Engineer: The target is ribosome maturation factor RimM, from the FCB group.

Target sequence: MGQTDPLIEVARIIKPQGLKGELKVLPYSRDPQDLKRYQTLIIVREGGRRDEYTVERFRIMTDYVILKLTGVNDRDQAEEFRDLAVMVRPEQLPEPGEGEYFIRDLIGLQVFSEQGEPLGELADVLELPAHDVYQVISGARELLIPAIADVVQEINLERRVMIVRLLDGLLDLP

Starting minibinder: ELSEFYYRLRGVLSLKVRRVGDKVVIRFLYETPRGRTVTGFVVGETEEEAERVLEEVLEALERR

Co-folded model of the target and the binder:
């Protein structure tokens, strides 16, 4: 692992669970099943030491995950993980499916209408049950755009541009 | 009816409801409790879905 390689925080360890080395973990992802995709997890310790652990198993609960790491076998060992962040390397993140993007990759995109009108910069993503909503800011103007296929026509991460279709009846925005 | 419901929501300054193809689009102008003015639209396959999405958006904005 290189000294300058970035790490991505994907969960936080809350406390030991039980007596056999399991950990209560809060994943940051909308879908806790995403943790299944990481075969190796990185824990950054005091002083910057980066320890790698293999996932042995996990169980999905309603609001958290019970995680078992290889080599962490009793509660005393598990206690050393309390409050630590669970990190992965960016290349360990699952590739998004067609039309899926990480929020961190979307922040800062310049947003244009299909007609070329600049709408602003994507500043935030609101994660809602039905679909995400993009917050686009231009000065004091704030525009919320639904993140659905009928609206989002193109995302170009190399050029940092997003093209959106403003549906009929929306062209009279102030 | 639909317009009456939305005018009862706190902070909503304007709503326009349109059918676009097989979808319902609600354009809104909303003032958050902190005084920010926000424009946007939501989309649903039915009026009920679009209303639900709008409520979710407004609730999220109220907290921000």

Analyst: All structures and changes in binding here are computed, not measured.

Engineer: The first step is R18->N, on the binder's first strand, where the arginine only grazes target D168. Is binding predicted to be tighter or looser?

Analyst: Neither, really. N18 has no lasting contact with the target, but the arginine apparently offers little to lose here. The starting design remains the template, the best so far, on which each step builds.

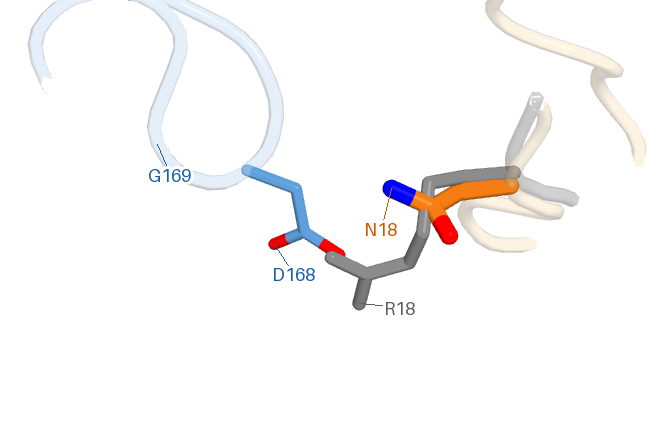
R18->N near target D168 and G169, with the old side chain gray, the new one orange and target residues blue. Each close-up shows one of several predicted models, with close polar atoms joined by dashes; a bond that most other predictions lack is treated as absent in the text.

Engineer: Binder E56, on the second helix, rests against target L128 and P129. Might E56->M be expected to bind more poorly?

Analyst: Yes, poorer binding is expected, so E56 stays. Methionine touches the same residues, which leaves the loss unexplained, though it may reflect the missing carboxylate.

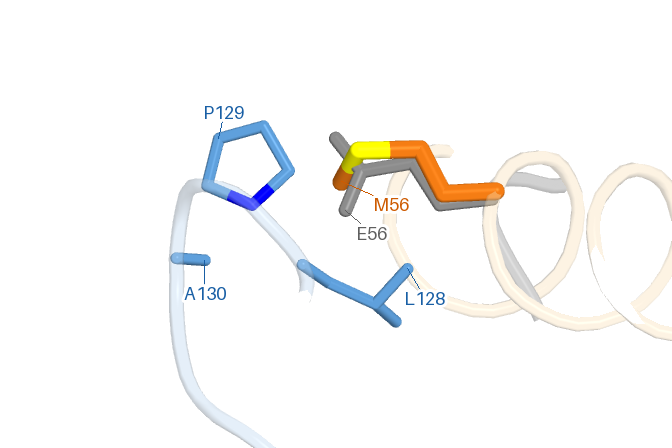
E56->M beside target L128, P129 and A130.

Engineer: The binder's last residue, R64, forms a salt bridge with target D124 and lies against L126. Is R64->K favourable?

Analyst: It is predicted to be neutral, and the template is unchanged. Lysine keeps both interactions, probably because it also offers a positive charge on a long chain. Binder R27 gains a hydrogen bond to target L170's backbone, without evident benefit.

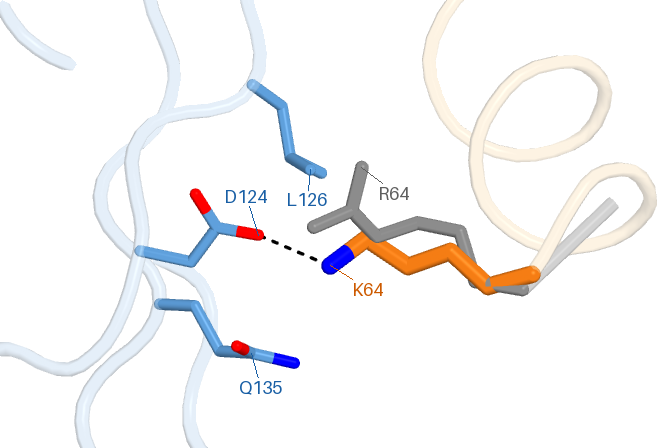
R64->K with target D124, L126 and Q135.

Engineer: R27, on the binder's second strand, leans on target L170 and L173. Is the R27->W variant predicted to be the better binder?

Analyst: Yes, predicted better, and it becomes the template. Tryptophan keeps those leucines and also reaches target L166, D168 and G169. A broad aromatic ring probably covers this leucine-rich loop better than a flexible, charged chain.

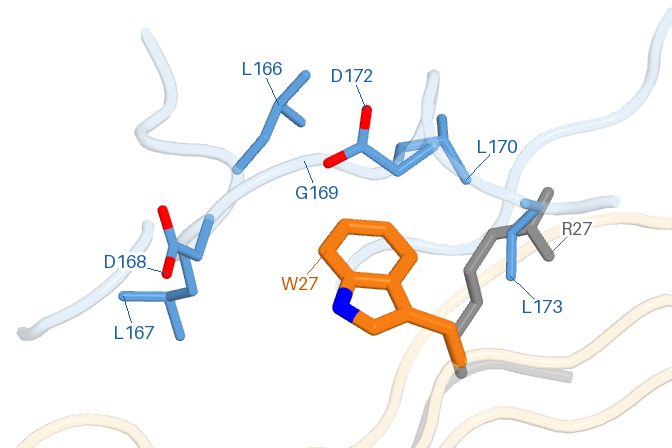
R27->W against target L166 through L170, D172 and L173.

Engineer: T39, on the binder's third strand, makes backbone hydrogen bonds with target E142 and L144. Does T39->Q give the target a stronger partner than the template?

Analyst: No, a far weaker one is predicted, with no reliable bound arrangement, so T39 stays. Threonine's branched side chain favours strands and may steady this pairing, but that is a guess.

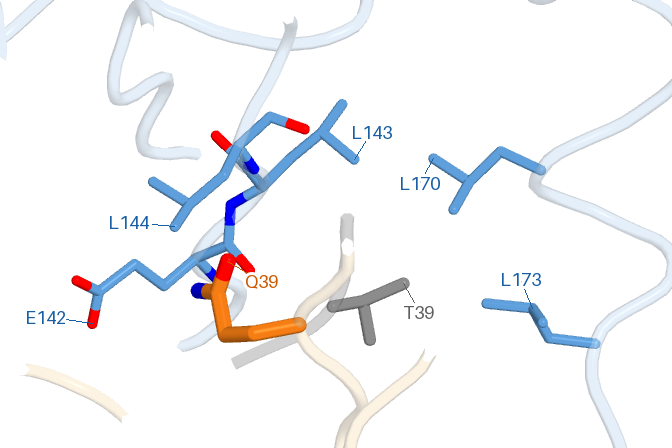
T39->Q laid onto the template's pose, near target E142, L143, L144, L170 and L173.

Engineer: Take R18->N again, now with W27 present. The arginine still just brushes target D168. Tighter or looser?

Analyst: Much looser in the prediction, and the complex cannot be placed with confidence. We keep R18. So faint a contact does not explain this, but it shows that a replacement tolerated in one template can fare badly in the next.

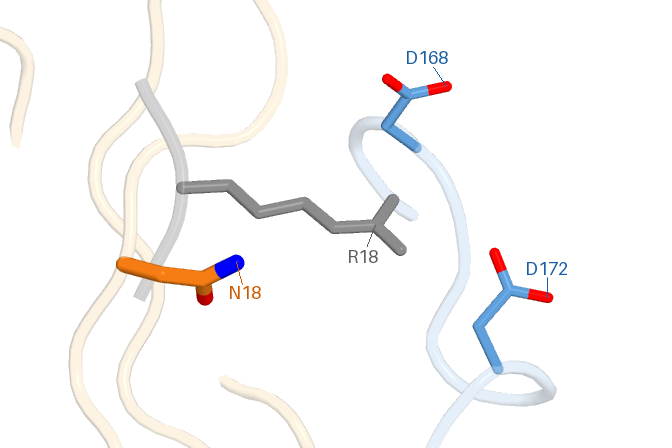
R18->N laid onto the template's pose, near target D168 and D172.

Engineer: Now R10->E with T39->Q. Binder R10, on the first helix, has no steady target contact, while T39 pairs with the backbone of target E142 and L144. Should we expect poorer binding?

Analyst: Yes, far poorer, again without a dependable pose, and neither is kept. T39->Q fares that way alone, so we learn only that R10->E does not rescue it.

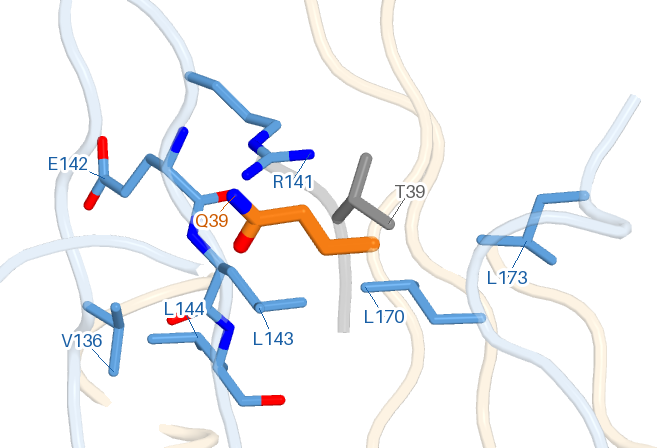
T39->Q laid onto the template's pose, among target V136, R141 through L144, L170 and L173.

Engineer: Binder V25 touches target L167 from the second strand, while helix residues V53 and E56 touch target A130 and P129 respectively. Are V25->L, V53->M and E56->D favourable together?

Analyst: No, they are predicted to be unfavourable and are dropped. Each new residue keeps its predecessor's partner, but binder F41 loses target L166. The altered lengths may disturb the fit, though no single replacement can be blamed.

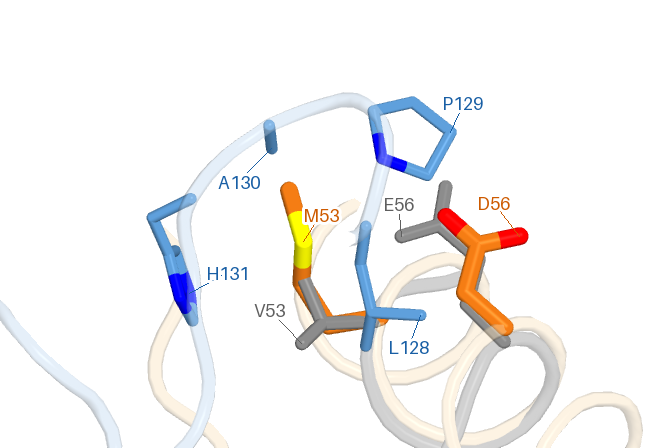
E56->D and V53->M beside target L128, P129, A130 and H131.

Engineer: F41, on the binder's third strand, bonds to target L144 through its backbone and nestles among I145, P146, V151, L166 and L167. Is F41->Y predicted to bind better?

Analyst: No, far worse, so F41 stays. Tyrosine keeps the backbone bond, reaches target L170 and hydrogen-bonds to R165's backbone, but loses I145 and L166. Binder V43 and E56 gain contacts, while K23 loses its salt bridge to target D150. Accommodating a hydroxyl in this greasy pocket probably shifts the binder.

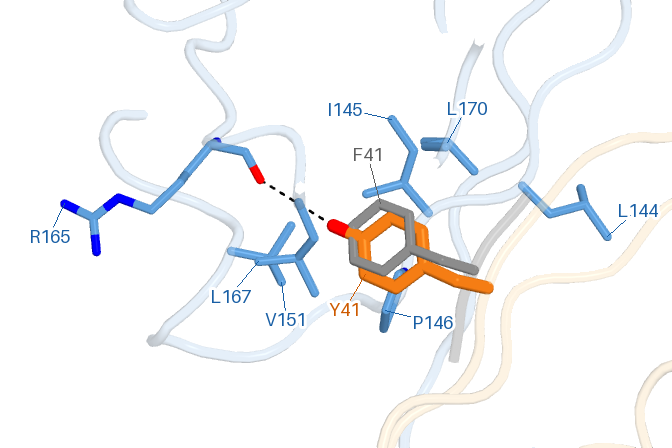
F41->Y among target L144, I145, P146, V151, R165, L167 and L170.

Engineer: In this template, binder E56 lies against target P129. Does E56->V make a stronger partner?

Analyst: No, a much weaker one is expected, with no trustworthy pose, and it is set aside. Valine is short, uncharged and poorly suited to helices, any of which might matter.

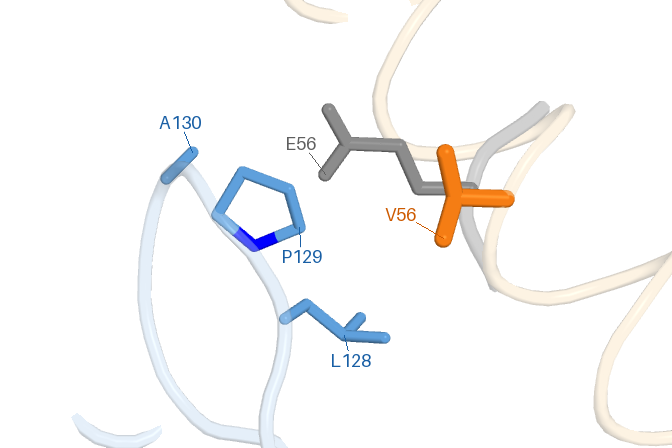
E56->V near target L128, P129 and A130.

Engineer: Binder V25 contacts target L167, and R64 meets target D124 and L126. Tighter or looser with V25->I and R64->L?

Analyst: Looser, by prediction, so neither is kept. I25 still meets L167, but L64 loses the salt bridge and hardly reaches L126, and binder F41 loses target L166. Since lysine is tolerated at 64, the lost charge is a plausible cause, although V25->I may contribute.

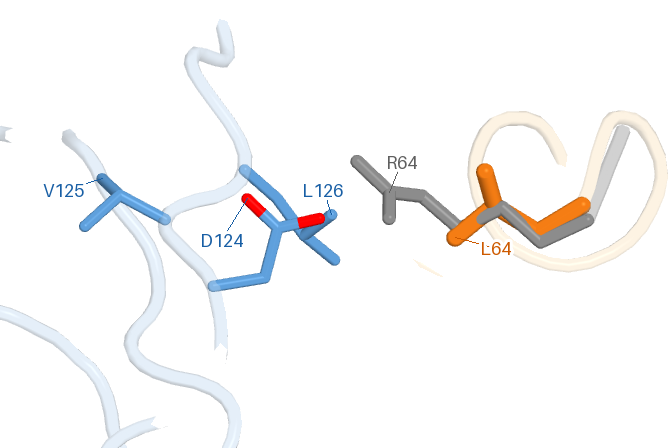
R64->L with target D124, V125 and L126.

Engineer: Might T39->E, at the binder's backbone pairing with target E142 and L144, be expected to bind more poorly?

Analyst: Yes, much more poorly, and no convincing complex emerges. T39 stays. A negative charge near target E142 could be unwelcome, but neutral glutamine fares as badly on this template, so charge need not be the reason.

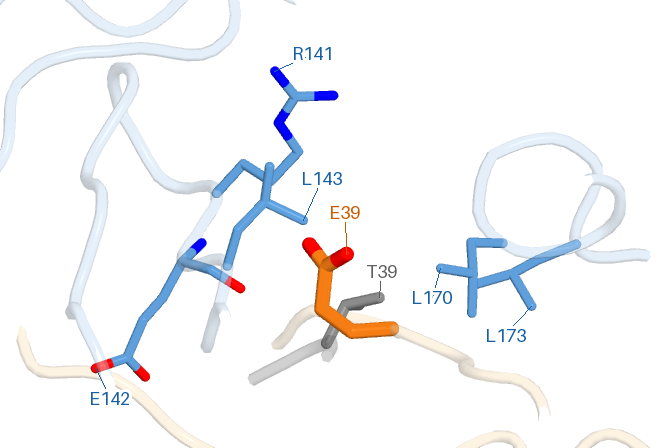
T39->E near target R141, E142, L143, L170 and L173.

Engineer: On the binder's strands, R18 skims target D168, V20 skims L167, and V43 sits against I148. Is the combination R18->S, V20->K and V43->E favourable?

Analyst: No, it is predicted to be strongly unfavourable and is discarded. S18 has no steady contact, K20 lies against target L167, and E43 keeps I148 but comes close to the like-charged D150. Binder F41 loses its backbone bond to target L144, along with I145 and L166. Repulsion may contribute, but the replacements cannot be separated.

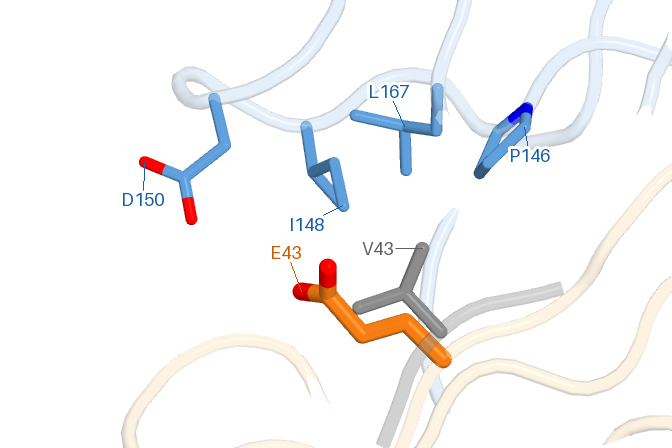
V43->E near target P146, I148, D150 and L167.

Engineer: Binder F41 fills the pocket of target I145, P146, V151, L166 and L167. Is F41->N predicted to be the better binder?

Analyst: No, far worse, with no credible bound pose, so F41 remains. Small, polar asparagine would leave the pocket largely empty. Together with tyrosine, this suggests the site prefers a large, wholly nonpolar side chain.

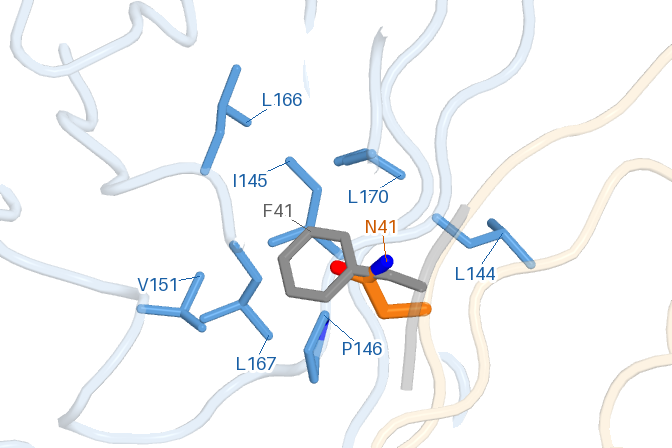
F41->N among target L144, I145, P146, V151, L166, L167 and L170.

Engineer: Binder T39 pairs with target E142 and L144, and L61, on the second helix, also touches L144. Do T39->K and L61->F make a stronger partner?

Analyst: No, a weaker one is predicted, and the template stands. K39 keeps the pairing, touches target L143 and L173, and hydrogen-bonds to L173's backbone. F61 adds target L126, while binder F41 loses L166. Added contacts evidently do not guarantee a gain, and the cost could come from either replacement.

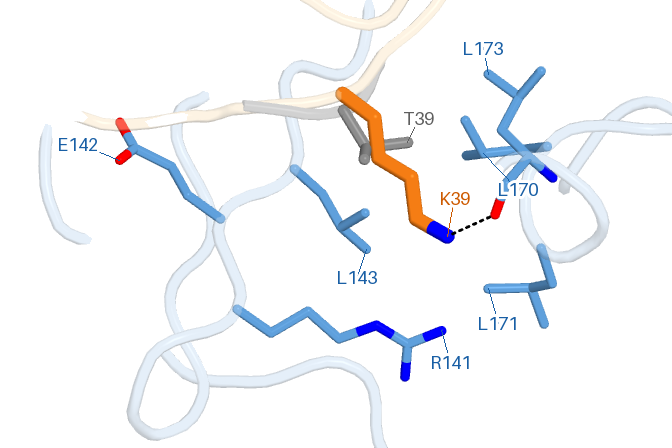
T39->K with target R141, E142, L143, L170, L171 and L173.

Engineer: Next come F28->Y, T39->Q and T46->S. Binder F28, on the second strand, rests on target L144, T39 makes the backbone pairing, and loop residue T46 has no steady target contact. Tighter or looser?

Analyst: Tighter, the prediction says, and this becomes the template. Q39 keeps the pairing, Y28 only grazes target L144 and L173, and S46 stays clear of the target. Binder K16 now reaches target L173. Since T39->Q alone fares so badly, one or both companions apparently change how it is accommodated, though the contacts do not show how.

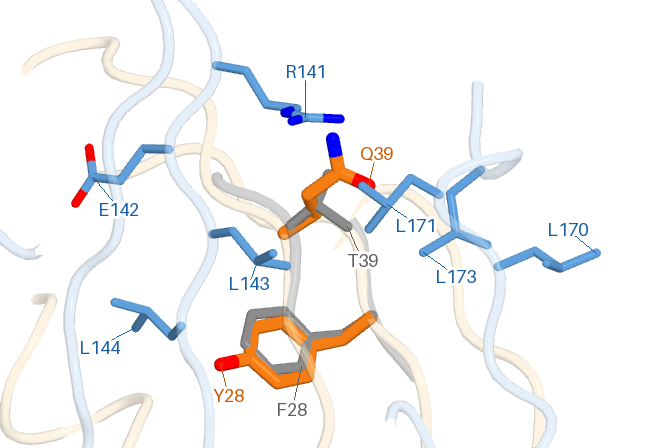
T39->Q and F28->Y with target R141 through L144, L170, L171 and L173.

Engineer: K16, on the binder's first strand, touches target L173, and helix residue A60 scarcely reaches target L128. Might K16->H with A60->K be expected to bind more poorly?

Analyst: No, it should bind better, and both enter the template. H16 meets target L170 and L173, and K60 lies along L126 and L128. Binder Q39 gains target L143 and L171, W27 trades L167 and D168 for L166, and V57 loses L128. The ring and lysine's long hydrocarbon stem may each cover leucines better, but neither is tested alone.

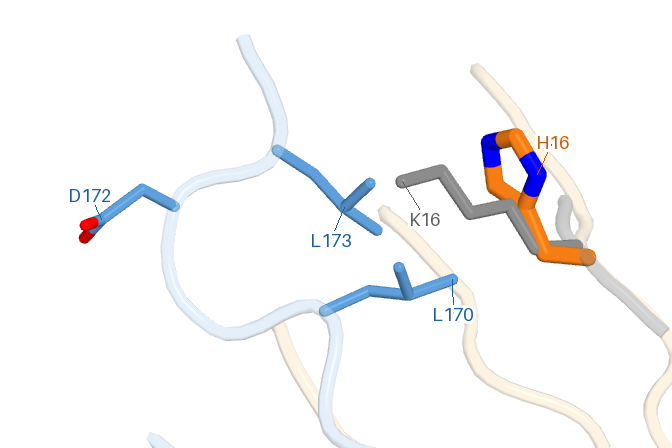
K16->H beside target L170, D172 and L173.

Engineer: Binder F5, on the first helix, has no steady target contact, and V25 touches target L167. Besides its pairing, Q39 meets target L143 and L171 and hydrogen-bonds to the backbone of L170 and L171. Are F5->Y, V25->A and Q39->I favourable?

Analyst: No, the prediction is strongly unfavourable, and none is kept. Y5 stays away from the target, and A25 nearly loses L167. I39 keeps the pairing and touches L143 and L170, but cannot make glutamine's side-chain hydrogen bonds. Binder R18 also loses the salt bridge to target D168 that it has in this template. These losses may all contribute.

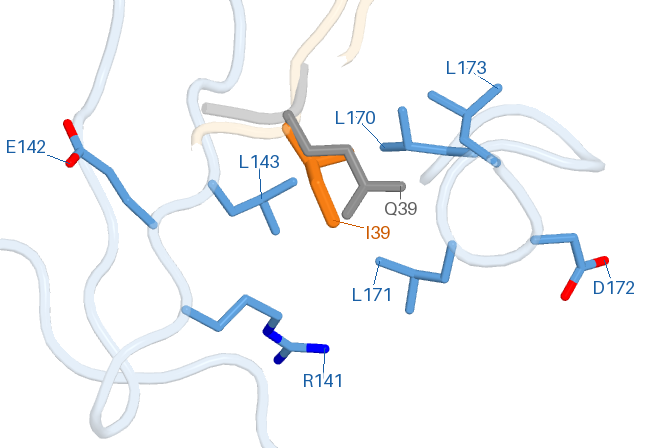
Q39->I among target R141, E142, L143 and L170 through L173.

Engineer: Binder E56 now touches target L128 and P129 and hydrogen-bonds to A130's backbone. Is E56->P predicted to bind better?

Analyst: No, predicted worse, so E56 stays. Proline keeps only P129. Binder K60 and R64 both lose target L126, although K23, V53 and V57 gain contacts. Proline cannot make that hydrogen bond and probably distorts the helix.

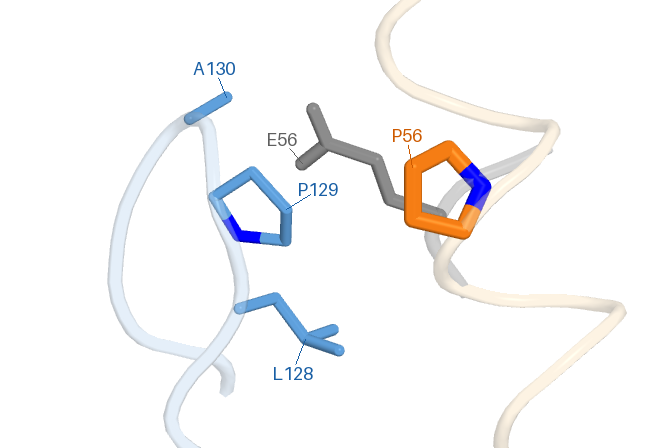
E56->P beside target L128, P129 and A130.

Engineer: Which design is best overall?

Analyst: The one carrying K16->H, R27->W, F28->Y, T39->Q, T46->S and A60->K. It is predicted to bind far better than the start, with a confidently modelled interface.

Final sequence: ELSEFYYRLRGVLSLHVRRVGDKVVIWYLYETPRGRTVQGFVVGESEEEAERVLEEVLEKLERR

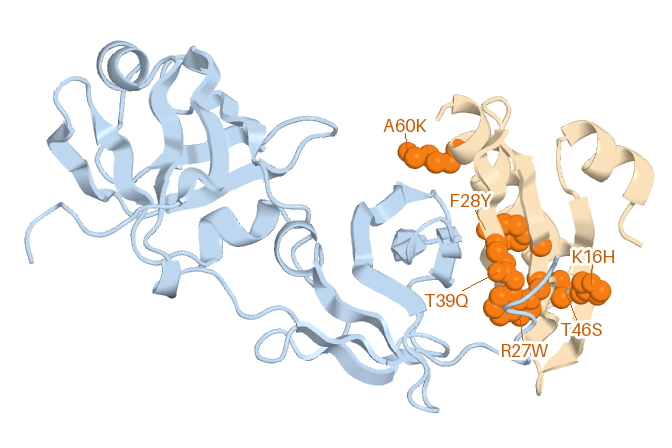
The whole final complex, with the target pale blue, the binder pale orange and side chains that differ from the start as orange spheres.

Engineer: What does this target want from a binder?

Analyst: The predictions favour a strand that pairs with target E142 and L144 through binder positions 39 and 41, with phenylalanine at 41 filling the pocket around target P146 and V151. They favour covering the target's loop from L166 to L173, most clearly with tryptophan at 27, joined in the best design by H16 and V25. Glutamine at 39 can hydrogen-bond to that loop, but is favoured only in designs that also carry Y28 and S46.

Along the binder's helix, they favour glutamate at 56, with K60 and L61 covering target L126, L128 and L144. Positive residues complement the target's acids: arginine or lysine at 64 for D124, R36 for E142, K23 for D150 and R18 for D168.

They argue against polar groups at 41, replacing E56 and, less certainly, an acid at 43 or an uncharged residue at 64. Positions 18 and 39 show that a replacement's predicted effect needs rechecking whenever the template changes.